A glutamate near the C-terminus of a BRCT domain-containing protein from a Dehalococcoidia bacterium sits on a helix among leucines and basic residues. It belongs to the site, formed by two helices and a loop, that a nanobody is modelled to bind here. All structures and binding changes below are computed predictions, not measurements.

Target sequence: MAEKVETEKLPLAGKEFVITGRLESLSRQEAEEKIKALGGTAKDNVTKKTTYLVRGADPGGTKLVKAQELGTPQIDEKELLRILEGKS

Starting nanobody, numbered sequentially along the chain: QVQLQESGGGLVQAGGSLRLSCAASGSISSILYNGWYRQAPGKQRELLASIYSRGTTRYADSVKDRFTISRDNAKNTVYLQINSLKPEDTAVYYCNSDIRTPSRGLVSYWGQGTQVTVSS

Predicted starting complex, target first:
């Protein structure tokens, strides 16, 4: 990037999300892209680093089981949207 | 380069209405999110209304009966209809949009704001 842009602490810096199932307001890819634009990361697998598992409709069981095993907080789409909208 | 321009603010009597507009210009591939926020002097900025790419809308409880967000995709413009205005609605109103461009991917943009002043 040729221009010098001071990097502010982005709202989701250090936050890692895994999405399972379908979202209603935006596609999974759109949600992941927005998470990244806010400084977060989106991953396919639940690990100890996962901040939230986001549960859409018809979620895959493998990710749910892993989140339960690791104690990963689970949120629904409405809560995800509140997190994305809280940027300023 | 993308810019957001708010318009439609002004002075209005209590009970009146205004329609705020936010037009996006520049090289735009898609718009994933549009939101309206406001900030009164000495107050924190607050989210009022949002609309997502698939048309889902969300509103703050304080305004959901009086404010309506809508969008004209052909014009890349989002609107906020603000009805039954009260003196406590006096604030600068800002639009925020998450916009994908060919050169930068998805970036969040803010307008410069438009003043709404409601007289009693």
């Amino acid at each position: 990037m040729a221009e010098k842009v001071e990097t502010e602490k982005l709202p989701l810096a250090g936050k890692e999300f895994v999405i399972t199932g379908r979202l209603e307001s935006l596609s999974r890819q759109e949600a992941e892209e927005k998470i990244k634009a806010l400084g977060g990361t989106a991953k396919d697998n639940v690990t100890k680093k996962t901040t939230y598992l986001v549960r859409g409709a018809d979620p895959g069981g493998t990710k749910l089981v892993k989140a339960q095993e690791l104690g990963t907080p689970q949120i629904d789409e409405k809560e995800l949207l509140r997190i994305l909208e809280g940027k300023s | 380069q993308v810019q957001l321009q708010e318009s439609g603010g002004g002075l209005v009597q209590a009970g009146g209405s205004l329609r705020l507009s936010c037009a996006a210009s520049g090289s735009i591939s898609s718009i994933l999110y549009n939101g309206w926020y406001r900030q009164a002097p000495g107050k924190q900025r607050e989210l009022l209304a949002s609309i997502y790419s698939r048309g889902t809308t969300r509103y703050a409880d304080s305004v959901k009966d009086r404010f309506t967000i809508s969008r004209d995709n052909a014009k890349n413009t989002v609107y906020l209809q603000i009805n039954s205005l009260k003196p406590e609605d006096t604030a600068v109103y800002y639009c925020n949009s998450d916009i994908r461009t060919p050169s930068r991917g998805l970036v969040s943009y803010w307008g410069q704001g438009t003043q709404v002043t409601v007289s009693s």

That glutamate is E85. In the starting model it accepts hydrogen bonds from the nanobody's S50 and Y52 and forms a salt bridge with its R58, all in CDR2. The nanobody's R54 lies along target loop L23–S27, while CDR3 reaches the helix bearing target E33 and K34. Each variant is built on the current lead, initially this design, and every replacement is in the nanobody.

## L106V

L106V, in CDR3, has little effect on predicted target engagement. Leucine rests against target E33 and K34, whereas the shorter valine rests against E33 and A37. One small nonpolar contact seems to substitute for another, and the lead keeps leucine.

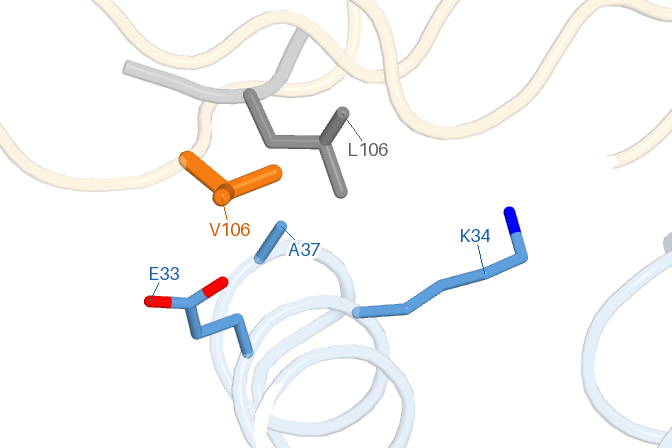
L106V beside target E33, K34 and A37, with the old side chain gray, the new one orange and target residues blue. These views use one predicted model apiece and draw its polar contacts as dashes; the text follows the consensus of the predictions, so the two can differ.

## R58Y

The R58Y variant's modelled grip is far looser than the current lead's. Arginine lies against target L81 and pairs with E85, despite the like charge of target R82 nearby. With tyrosine, no reliable binding arrangement emerges, perhaps because a neutral ring cannot replace that salt bridge.

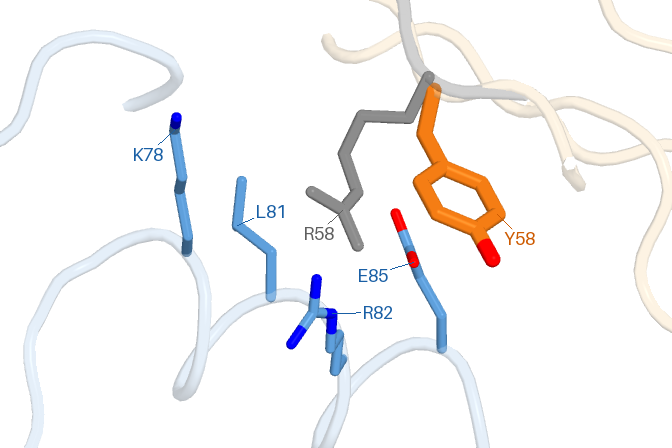
R58Y laid onto the earlier design's pose, near target K78, L81, R82 and E85.

## Y33F+D98E+L106K

With Y33F+D98E+L106K, the nanobody ends up a much weaker predicted binder. In the lead, CDR1 residue Y33 touches target E85, D98 in CDR3 pairs with target K34, and L106 also contacts that lysine. The variant has no dependable placement. A new lysine beside K34 could be repelled, but the three effects cannot be separated.

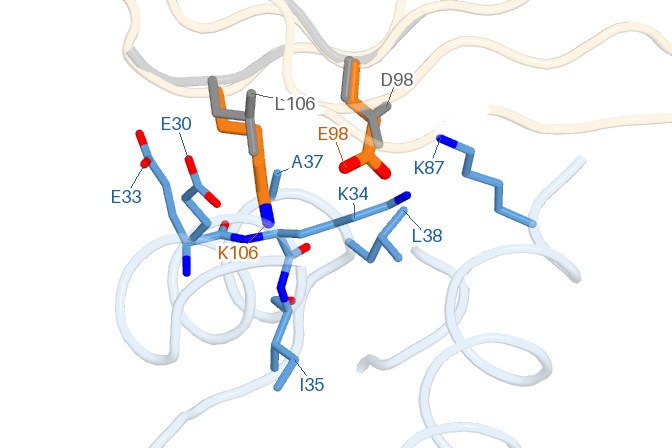
L106K and D98E laid onto the earlier design's pose, near target E30, E33, K34, I35, A37, L38 and K87.

## Y52L

Y52L is predicted to lower affinity sharply. Tyrosine spans target S25, L81 and E85 and donates a hydrogen bond to the glutamate. Leucine has neither the broad ring nor the donor, which may be why the model cannot settle on a complex.

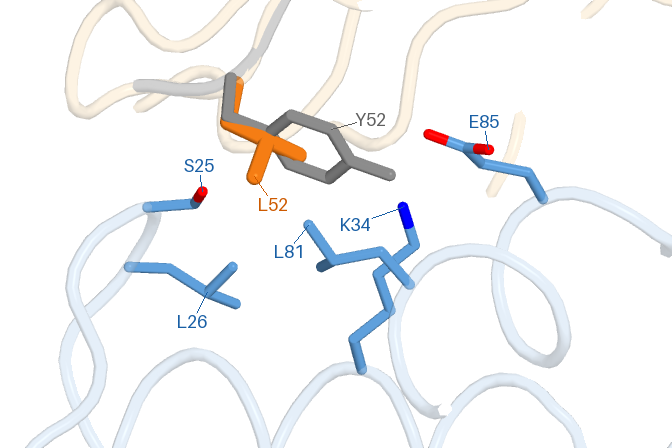
Y52L laid onto the earlier design's pose, near target S25, L26, K34, L81 and E85.

## R58P

In silico, the R58P variant's affinity declines relative to the current lead. Proline makes no lasting contact with the target, so both the packing on L81 and the salt bridge to E85 disappear. Their loss is the likely cause, although proline also constrains the backbone.

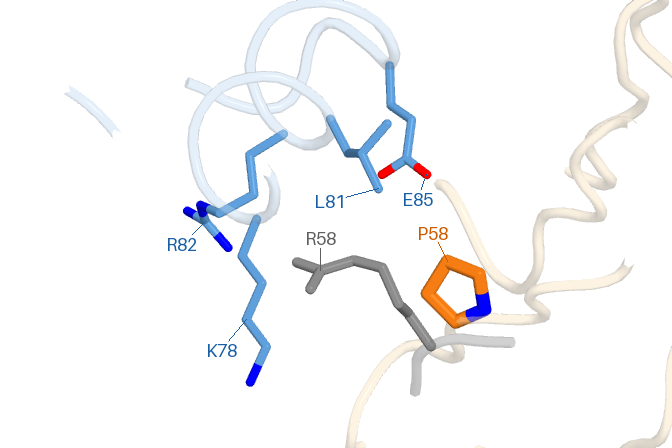
R58P near target K78, L81, R82 and E85.

## Y52M

Predicted affinity after Y52M stands far below that of the current lead, and the nanobody's position becomes uncertain. Methionine is long and flexible but cannot reproduce tyrosine's hydrogen bond to target E85. As with leucine, hydrophobicity alone appears insufficient.

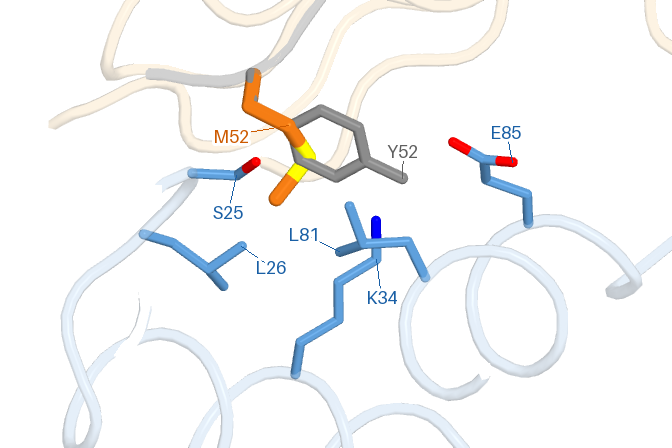
Y52M laid onto the earlier design's pose, near target S25, L26, K34, L81 and E85.

## S108G

S108G improves predicted engagement, and this variant becomes the current lead. The CDR3 serine has no persistent target contact, and glycine only grazes target S88. Framework residue Y37 moves its backbone hydrogen bond from target E85 to G86, which it now also lies against, while R58 loses some packing on E85. These shifts do not clearly explain the gain.

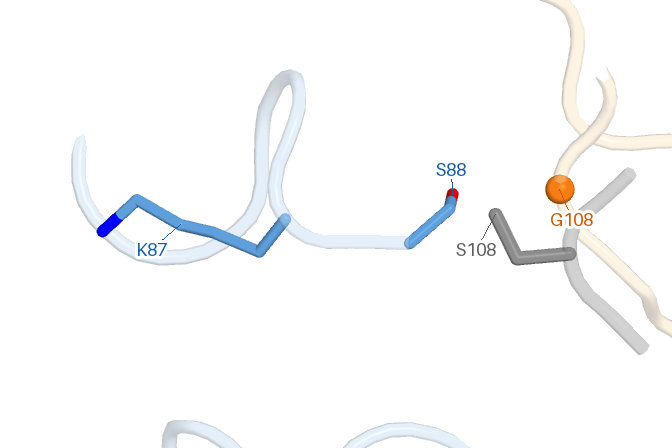
S108G near target K87 and S88.

## Y52W

The Y52W variant's computed grip is tighter than the lead's, and the replacement is carried forward. Tyrosine in this lead touches target S25, L26, L81 and E85. Tryptophan retains these, extends to L84 and still hydrogen-bonds to E85. The larger ring probably covers the leucines more fully while preserving a donor.

Nearby, the nanobody's S53 gains a hydrogen bond to target E30, R54 trades a bond to the E24 backbone for a backbone-to-backbone bond with S25, and Y37 returns from G86 to E85.

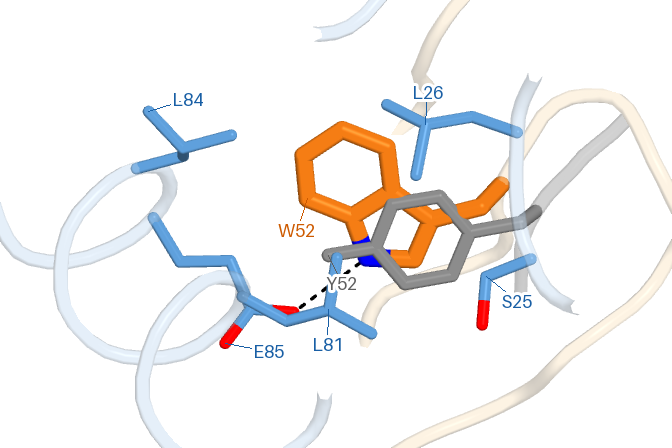
Y52W among target S25, L26, L81, L84 and E85.

## D98G

D98G leaves a much weaker predicted binder, with no well-defined complex. Aspartate lies against target K34 and forms a salt bridge with it, and glycine can do neither. CDR3 plausibly loses an anchor, though added backbone flexibility may contribute.

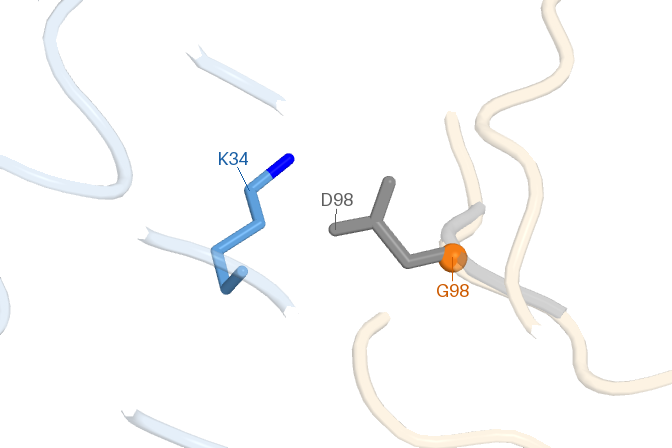
D98G laid onto the earlier design's pose, near target K34.

## R104K

R104K is predicted to leave affinity about the same. Neither side chain at this CDR3 position holds a consistent target contact, and the positive charge is conserved, so there is little to gain or lose. Arginine stays in the lead.

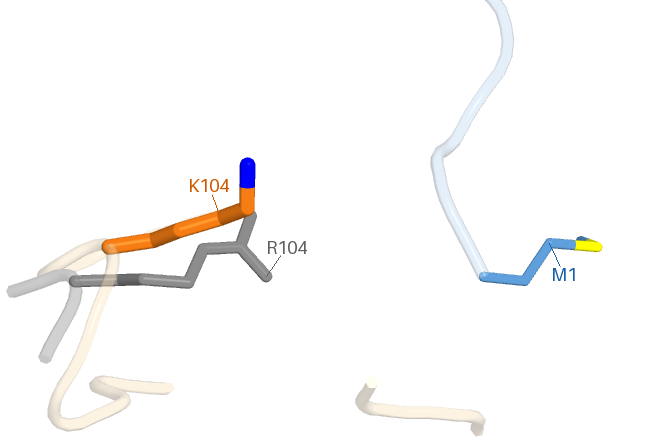
R104K with target M1.

## R58G

The R58G variant's computed affinity falls steeply relative to the current lead. Glycine gives up arginine's packing on target L81 and E85 along with the salt bridge. The nanobody also shifts, and its R54 loses a hydrogen bond to the backbone of target L26, suggesting that R58 helps position the rest of CDR2.

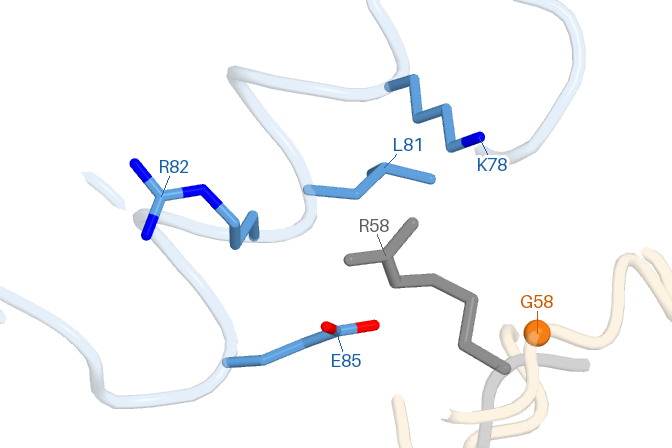
R58G near target K78, L81, R82 and E85.

## L32F+R58S+N96L

Modelled affinity after L32F+R58S+N96L stands far below the lead's. In CDR1, phenylalanine keeps leucine's contacts with target L26 and E30 and adds K34, while CDR3 position 96 makes no stable contact before or after. Serine at 58 merely brushes E85, without a salt bridge. The nanobody's Y37 and W52 lose their hydrogen bonds to E85, though Y33 gains one. R58S is a plausible culprit given the other results at 58, but is not tested alone.

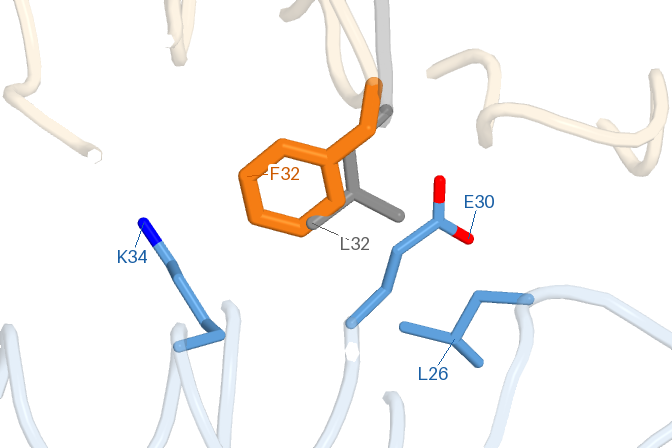
L32F beside target L26, E30 and K34.

## T56V+D98E+R100P

T56V+D98E+R100P raises predicted engagement and becomes the current lead. In CDR2, valine keeps threonine's packing on target S25 without its hydrogen bond. Glutamate at 98 preserves the salt bridge to target K34 but packs less against it, and proline at 100 gives up arginine's bridge to E33, scarcely reaching that residue.

Elsewhere, W52 gains contact with K34 and L106 moves from E33 to A37, while L32 leaves L26 and Y37 loses its bond to E85. Better packing may offset the lost polar contacts, but no single replacement can be credited. D98E, also part of the earlier Y33F+D98E+L106K variant, is evidently tolerated in this setting.

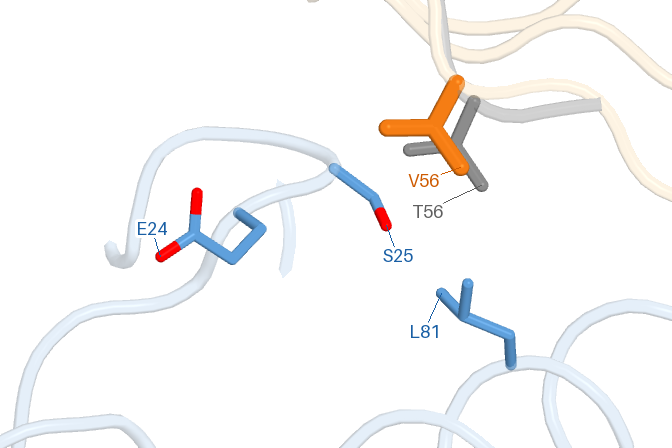
T56V near target E24, S25 and L81.

## L32A

The L32A variant's predicted grip is far looser than the lead's. Alanine still touches target E30, as leucine does. L106 slips from target A37 back to E33, and R58 loses packing on E85. These modest changes hardly account for so large a drop, though leucine's bulk may support the surrounding loops.

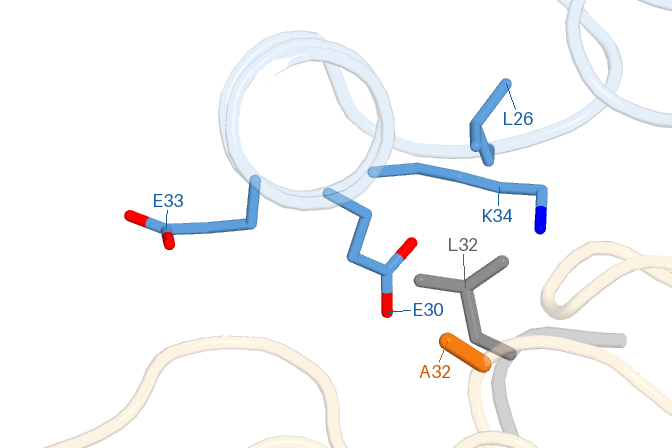
L32A near target L26, E30, E33 and K34.

## W52S

W52S yields a much weaker predicted binder, with no trustworthy placement on the target. Tryptophan now contacts target S25, L26, K34, L81, L84 and E85. Serine has a hydroxyl but is presumably too short to fill this space or to reproduce the hydrogen bond to E85.

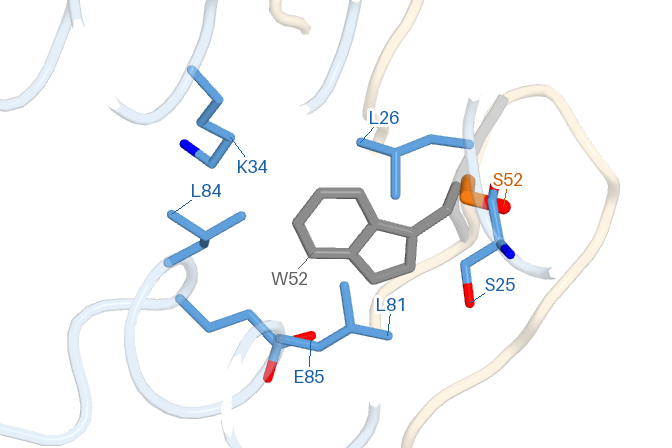
W52S laid onto the earlier design's pose, near target S25, L26, K34, L81, L84 and E85.

## R58W

R58W is predicted to reduce affinity greatly. In place of arginine's packing on target L81 and salt bridge to E85, tryptophan only skims R82, E85 and S88. A new hydrogen bond from Y33 to E85 and added packing of E98 on K34 do not compensate. Bulk seems a poor substitute for charge here.

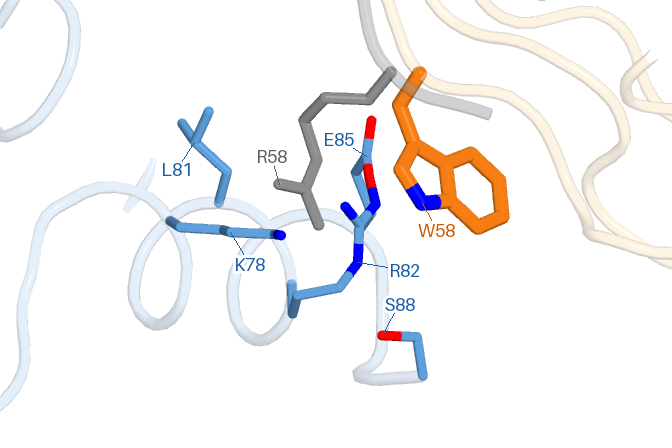
R58W near target K78, L81, R82, E85 and S88.

## The final design and the target's preferences

The best design overall carries Y52W+T56V+D98E+R100P+S108G. Its predicted binding is far better than the starting nanobody's, and its interface is modelled with confidence.

Final nanobody: QVQLQESGGGLVQAGGSLRLSCAASGSISSILYNGWYRQAPGKQRELLASIWSRGVTRYADSVKDRFTISRDNAKNTVYLQINSLKPEDTAVYYCNSEIPTPSRGLVGYWGQGTQVTVSS

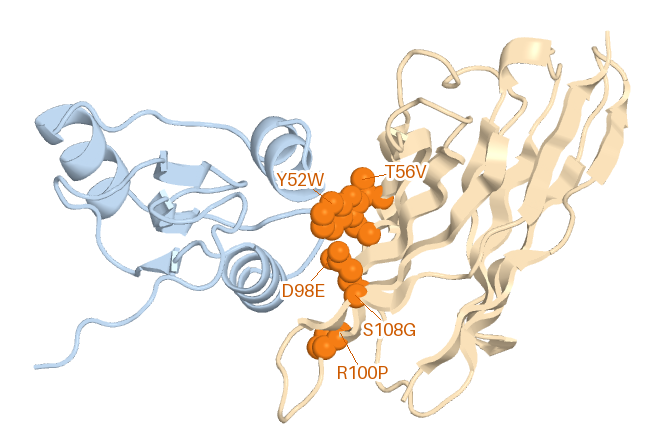
The whole final complex, with the target pale blue, the nanobody pale orange and side chains that differ from the start as orange spheres.

The predictions favor a binder that surrounds target E85 with hydrogen-bond donors and a positive charge. Position 52 calls for a large aromatic donor, preferably tryptophan, that also covers target L26, L81 and L84. Position 58 calls for arginine, since every uncharged alternative tried fares worse. An acidic residue at 98, opposite target K34, and leucine's bulk at 32 are also favored. The nanobody's S50, S53 and R54 supply hydrogen bonds to target E85, E30 and the loop backbone respectively, although none is varied here.

The margins allow more freedom: valine at 106 and lysine at 104 are tolerated, glycine is favored at 108, and the salt bridge to target E33 appears dispensable. The predictions argue against small or nonaromatic side chains at 52, removing the charge at 58 or 98, and trimming position 32 to alanine.